# Variants of a minibinder against microsporidian AC19

The target was microsporidian AC19, a subunit shared by DNA-directed RNA polymerases I and III. Its site was a mostly helical surface, with exposed hydrophobic side chains bordered by charged ones.

Target sequence: MKGEDRIRILNTQTIQVEKEDHTIMNPLRWCISKNFYGENVELVGYTIPHPSDDASNLTIQFSNESSQTPPNLFKKMMEGLECMEAIGRKMESEIEKFEGKFNK

Starting binder, 92 residues: SSPLAKLAKRFVDIFVKLYKLVLAQVKEDNPDLSDEEQEEIAKEIMEEIIEQIAEAVVEQLMQEGDYDKQEAFNFVYGFLTAMYNLALKIIN

Co-folded model of the target and the binder:
Amino acid sequence: MKGEDRIRILNTQTIQVEKEDHTIMNPLRWCISKNFYGENVELVGYTIPHPSDDASNLTIQFSNESSQTPPNLFKKMMEGLECMEAIGRKMESEIEKFEGKFNK
Amino acid sequence: SSPLAKLAKRFVDIFVKLYKLVLAQVKEDNPDLSDEEQEEIAKEIMEEIIEQIAEAVVEQLMQEGDYDKQEAFNFVYGFLTAMYNLALKIIN
């Protein structure tokens, strides 16, 4: 019944992400906070409720209360992940330049 | 695994590789220093590289959107530093 899902929607504002901590959650929060596209977010944050646990709770509060639904919550998280991946590609490109300096 | 986990693993693997290359160059340039001294120099070089990468990425982001420069830098530098610290745990 409980499968391999590391993402669980706890309520209309909160997604629990297992096996992630500040390393991933802080960049994800930042990307969501910028409101690049999609439904406008008023507040976004995360907590690690039990430091010994491998889970983080991401909370997203939309500016429009009628948009505060589990589908929109998940969609906004996916939009944040898309932003992170795009920025990650820029980071990788820059790292490759330094690798070239040392392999030669 | 998730797209985020794959991305994190890619960065950790890249930093492990880059650190080993930097350390190899430091050992070649400083053969008489102790292992500990050579590793300290390599780590200082890595910190400088990470800062330069973060600045370059921020410059690209500033071209693409209306970002606050300091916030963008803190985001990129913080992420890269976190990945590097994970890579150090694997090496050590």

Binder helices 1 and 2 lay along the target's C-terminal helix, around M91, I95, F98 and F102, while helix 3 also reached target P27, W30 and K34. Each variant was made from the best design so far and compared with it. All structures and outcomes were computed by structure prediction, and none was tested experimentally.

## E71->D

The edit E71->D, in binder helix 3, was predicted to be helpful. Glutamate had formed a salt bridge with target K34. Aspartate kept it and added a hydrogen bond to target W30, although binder L61 lost contact with target I87. The shorter side chain may have placed its carboxylate better between the lysine and the indole. The edit was carried forward.

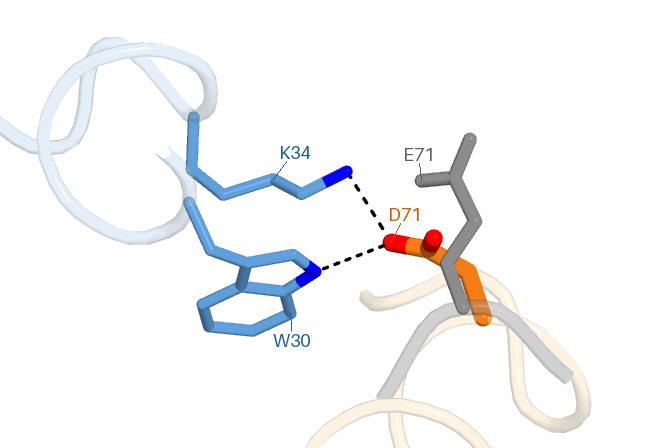
E71->D beside target W30 and K34, with the old side chain in gray, the new one in orange and target residues in blue. Throughout, dashed lines are the polar contacts of just the one model drawn; a bond that most other predictions lack is treated as absent in the text.

## E64->N

With E64->N in binder helix 2, the modelled interaction got weaker. The glutamate had paired with target K90, whereas the shorter, neutral asparagine found no lasting partner. Binder L61 also shifted from target K90 to I87. Loss of the salt bridge was the likely cost, and E64 stayed.

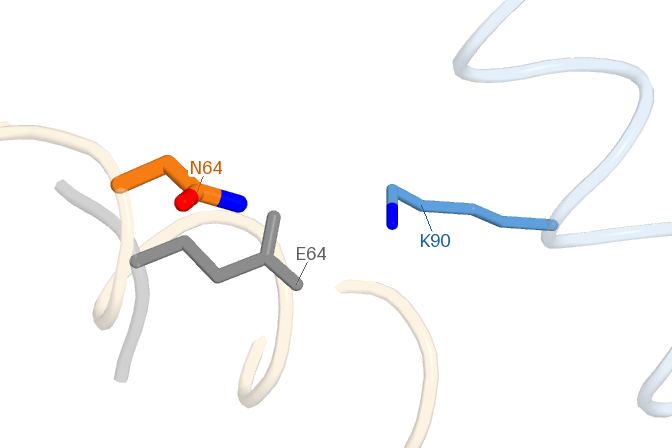
E64->N with target K90.

## I14->H

The variant I14->H, in binder helix 1, scored far above the best design so far. Isoleucine had touched only target I95. Histidine kept that contact, lay against target E92 and E96, and hydrogen-bonded to E99. A ring offering both a flat face and polar nitrogens probably suited this glutamate-lined edge better than a hydrocarbon did. Binder M83 lost contact with target T23, but the edit was kept.

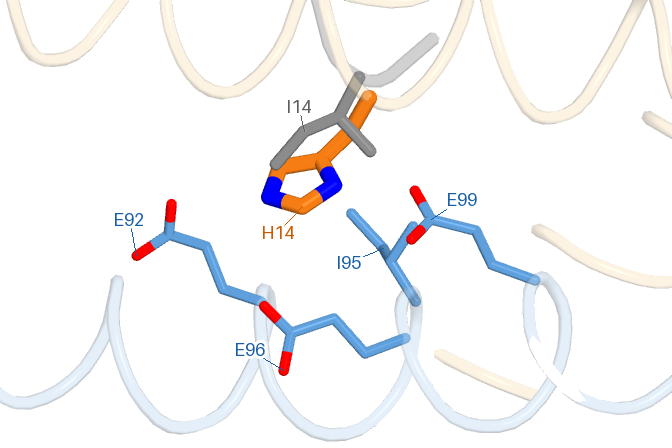
I14->H among target E92, I95, E96 and E99.

## F11->L

In binder helix 1, F11->L left the modelled interaction about as strong as before. Phenylalanine had covered target G88, M91, E92 and I95, while leucine reached only M91 and E92. New contacts, including binder L7 with target G88 and binder R10 with target E92, may have made up for the smaller side chain. The edit was not adopted at this step.

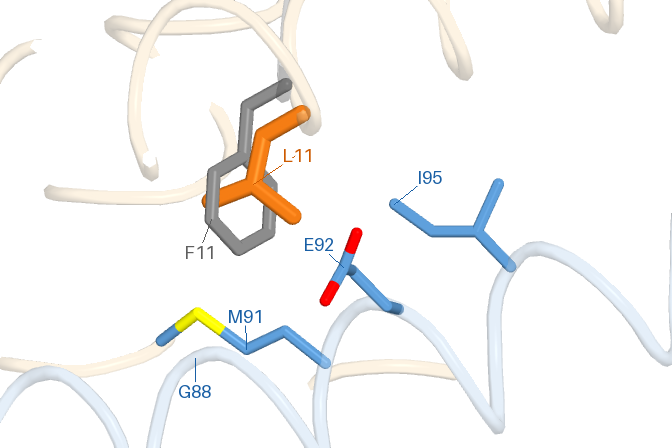
F11->L against target G88, M91, E92 and I95.

## K69->E/D71->E

The pair K69->E/D71->E, in binder helix 3, was predicted to be harmful. Position 69 had no persistent target contact with either charge, and E71 made the same kinds of contact with target W30 and K34 as D71, so the contacts did not explain the decline. It agreed with the earlier preference for aspartate, but the charge reversal could also have contributed. Both edits were dropped.

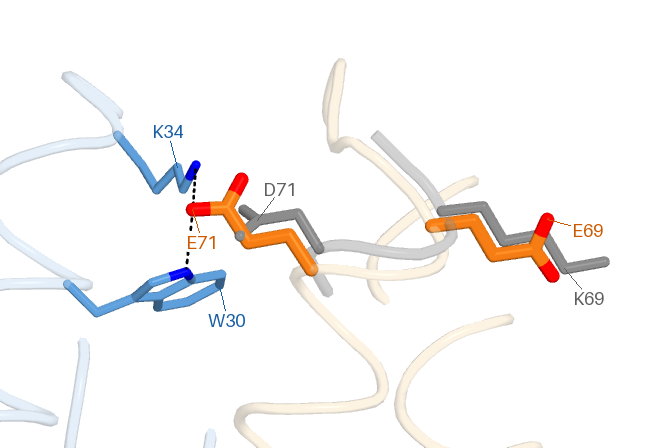
K69->E/D71->E with target W30 and K34.

## S2->Q/F75->L

Combining edits in the binder's N-terminal loop and helix 3, S2->Q/F75->L scored about level with the best design so far. Serine had grazed target R6, and glutamine made no stable contact. L75 still rested on target P27 and W30 but gave up I87, and binder F79 lost target P27. A smaller hydrophobic residue seemed adequate in this pairing. Neither edit was kept.

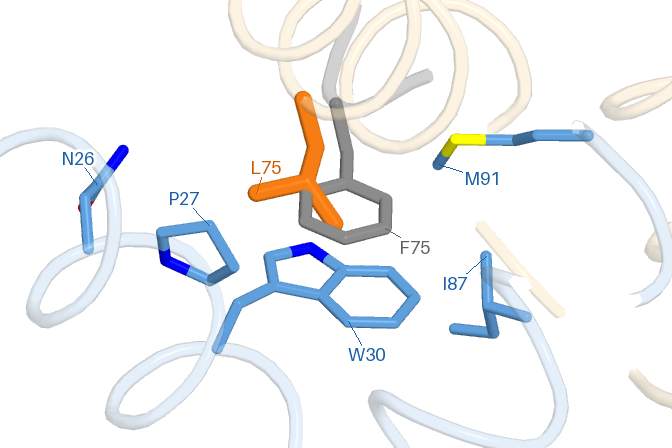
F75->L among target N26, P27, W30, I87 and M91.

## Q25->R

The edit Q25->R, in binder helix 1, was predicted to be harmless but brought no gain. Arginine preserved glutamine's contact with target F102 and added hydrogen bonds to the backbone of target F102 and K104. Such bonds at a chain end may be worth little, given its mobility and competition from water. Q25 was retained.

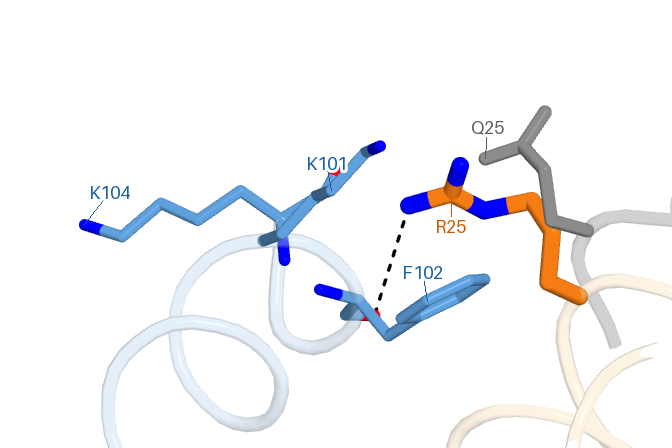
Q25->R near target K101, F102 and K104.

## A5->V

Near the start of binder helix 1, A5->V made no appreciable difference to the prediction. Alanine and valine both only brushed target E20, so the extra hydrophobic bulk apparently found nothing to cover. The edit was set aside.

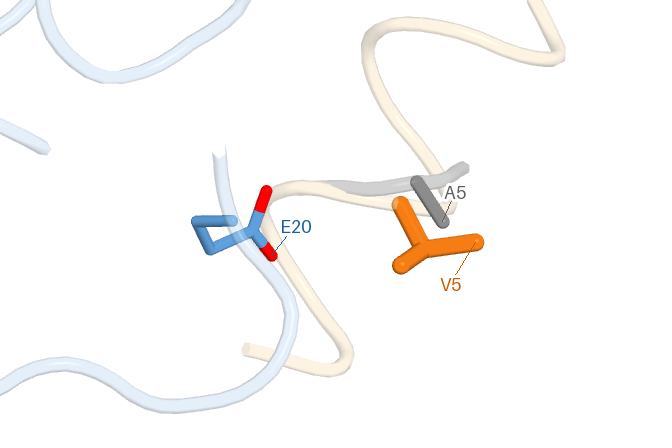
A5->V beside target E20.

## L7->I

The modelled interaction was essentially unchanged by L7->I in binder helix 1. Both isomers made only glancing contact with target M84 and E85, and moving the branch point created no new packing. Leucine remained.

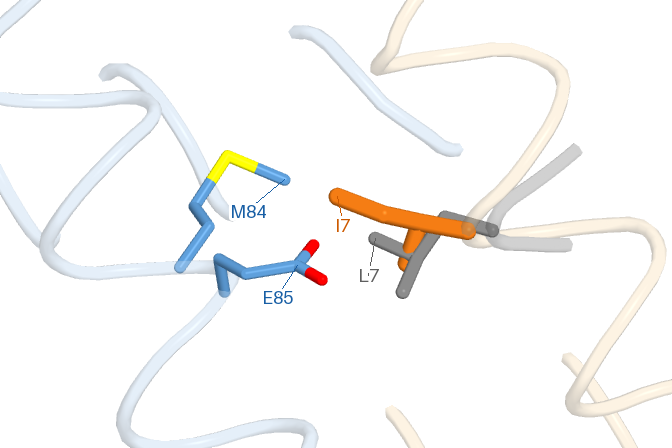
L7->I near target M84 and E85.

## D71->Y

The variant D71->Y, in binder helix 3, scored far below the best design so far. Tyrosine still lay against target W30 and made hydrogen bonds to target N26 and R29, but it lost both the hydrogen bond to W30 and the salt bridge to K34. Farther away, binder R10 lost a salt bridge with target E85. The new bonds apparently could not replace those of the carboxylate, and the edit was rejected.

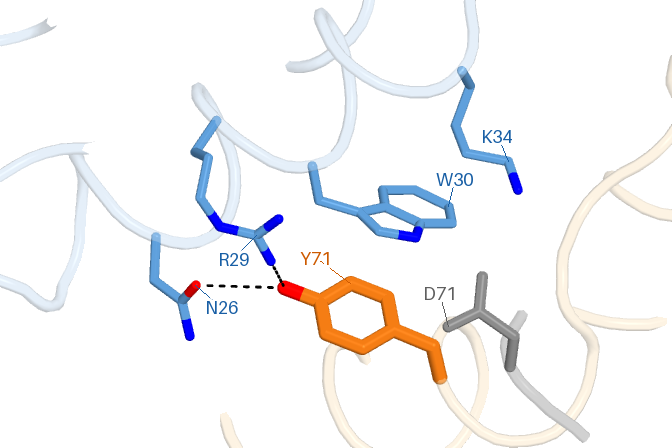
D71->Y with target N26, R29, W30 and K34.

## S1->A

At the binder's N-terminus, S1->A was predicted to be neutral. Serine's marginal contact with target R6 disappeared, and binder L7 gained contact with target M84. The terminal hydroxyl seemed to contribute little. The edit was not carried forward.

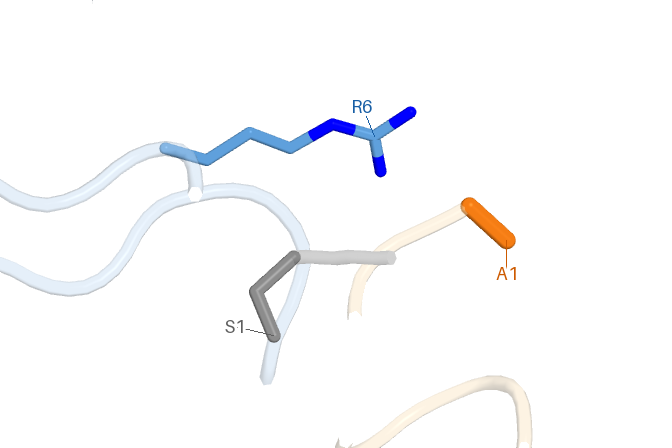
S1->A near target R6, with the old binder superimposed on the new pose.

## D71->H

With D71->H in binder helix 3, the modelled interaction got much weaker. Histidine only skimmed target W30, keeping neither the hydrogen bond to it nor the salt bridge to target K34. As with tyrosine, binder L4 lost target E20 and binder F79 lost target P27. Both results suggested that this position needed an acid rather than a ring, so D71 stayed.

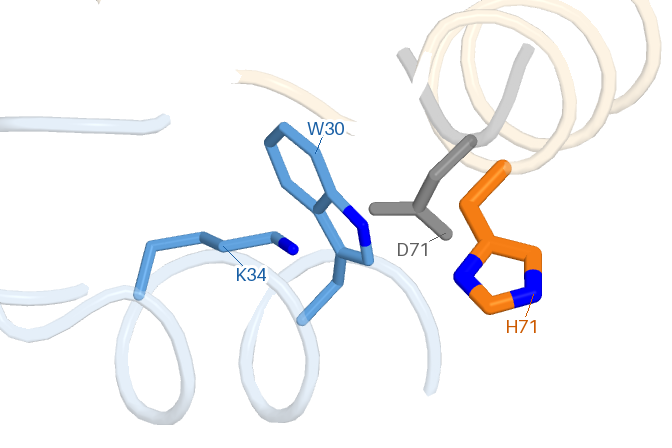
D71->H beside target W30 and K34.

## V57->R

In binder helix 2, V57->R was predicted to be very harmful. Valine had fitted against target K90, M91 and E94. Arginine hydrogen-bonded to the backbone of target I87, but it lost E94 and brought a positive charge close to K90, which also lost its contact with binder L61. Repulsion and crowding probably outweighed the new bond, and valine was retained.

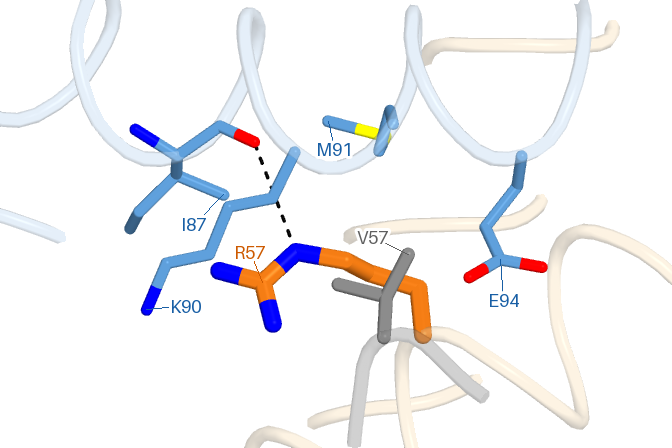
V57->R among target I87, K90, M91 and E94.

## F11->L/K17->L

The double variant F11->L/K17->L, in binder helix 1, scored above the best design so far. As before, L11 kept target M91 and E92 and released G88 and I95, while binder L7 took up G88. L17 lay against target E99, as lysine had, and binder Q60 gained contact with target K90.

Because F11->L alone had been neutral in the same background, the gain pointed to K17->L, alone or in concert with L11. The contacts at position 17 did not reveal why, though leucine may have stabilized the helix or packed more snugly. Both edits were carried forward.

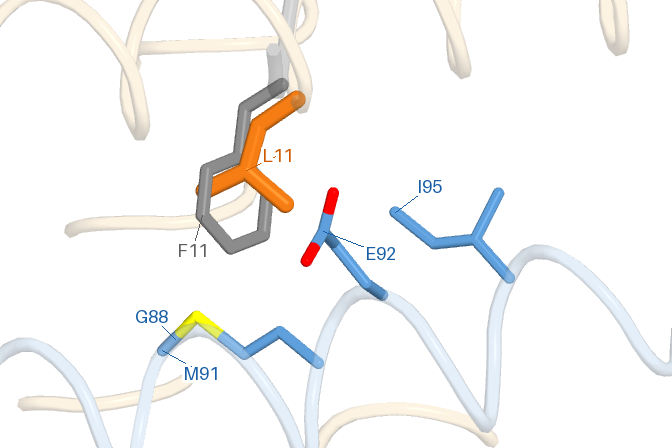
F11->L with target G88, M91, E92 and I95.

## F15->Y

The edit F15->Y, in binder helix 1, weakened the modelled interaction. Both rings touched target I95. Elsewhere, binder H14 gained a hydrogen bond to target E96, and binder S2 lost one to target E20. This exchange gave no clear explanation, but the added hydroxyl may have been costly in hydrophobic surroundings. F15 was kept.

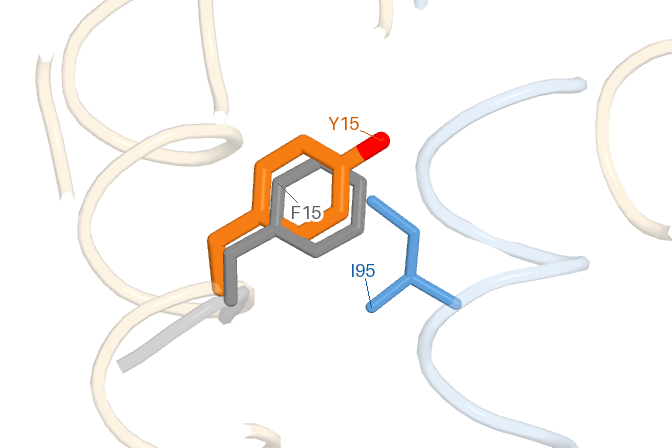
F15->Y against target I95.

## L7->Y/Q60->H

Spanning binder helices 1 and 2, L7->Y/Q60->H scored below the best design so far. Tyrosine kept leucine's contact with target G88 and extended to R89. Histidine stayed against target K90 but lacked glutamine's hydrogen bond to E94. Packing was also lost between binder R10 and target E92, and between binder L61 and target K90. Either the missing bond or the tyrosine's bulk could have been responsible, and neither edit was adopted.

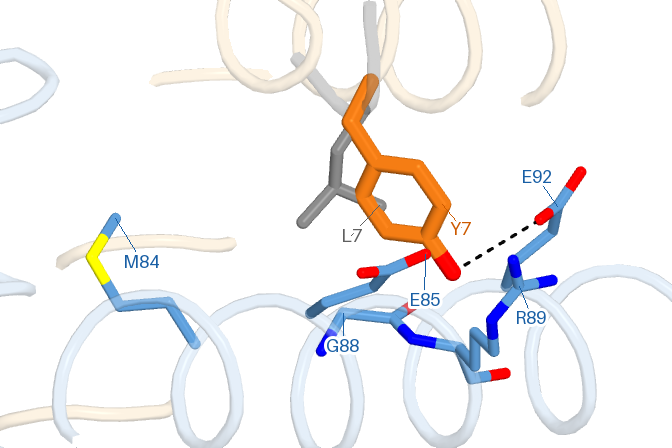
L7->Y near target M84, E85, G88, R89 and E92.

## F11->L/I14->H/K17->L/E71->D

The best design overall carried F11->L/I14->H/K17->L/E71->D. It scored far above the starting binder, and its interface was predicted with confidence.

Final sequence: SSPLAKLAKRLVDHFVLLYKLVLAQVKEDNPDLSDEEQEEIAKEIMEEIIEQIAEAVVEQLMQEGDYDKQDAFNFVYGFLTAMYNLALKIIN

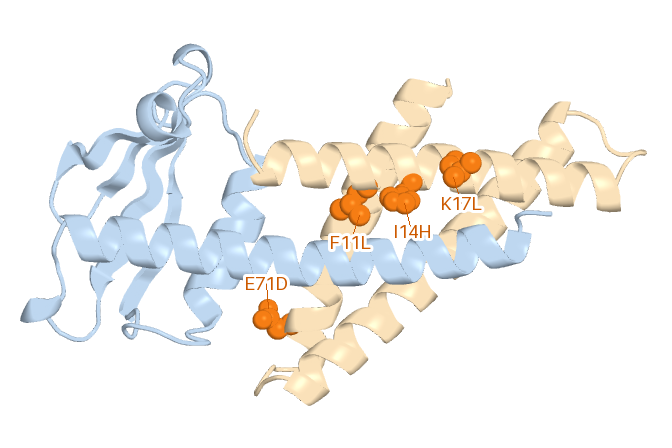
The final complex, with the target in pale blue, the binder in pale orange and side chains that differ from the start as orange spheres.

## What the predictions favored

The modelled interface rested on a hydrophobic core. Binder L11, V57, V76, F79 and L80 surrounded target M91, while binder F15, L18, V22, I49 and I53 covered target I95, F98 and F102. Binder F75 lay over target P27 and W30. Many of these positions were never varied, but leucine was tolerated at binder position 11 and, in a paired edit, at 75.

Around that core, the predictions favored polar side chains matched to their neighbours: histidine at binder position 14 among the target's glutamates, aspartate at 71 beside target W30 and K34, and glutamate at 64 opposite target K90. They also favored leucine at binder position 17 when paired with L11 and, less certainly, glutamine at 60 facing target E94.

The predictions argued most strongly against tyrosine or histidine at binder position 71 and against a large positive residue at 57, beside target K90. Removing the charge at binder position 64 or adding a hydroxyl at 15 was also disfavored. Small changes near the binder's N-terminus and extra hydrogen bonds to the target's C-terminus offered no predicted benefit.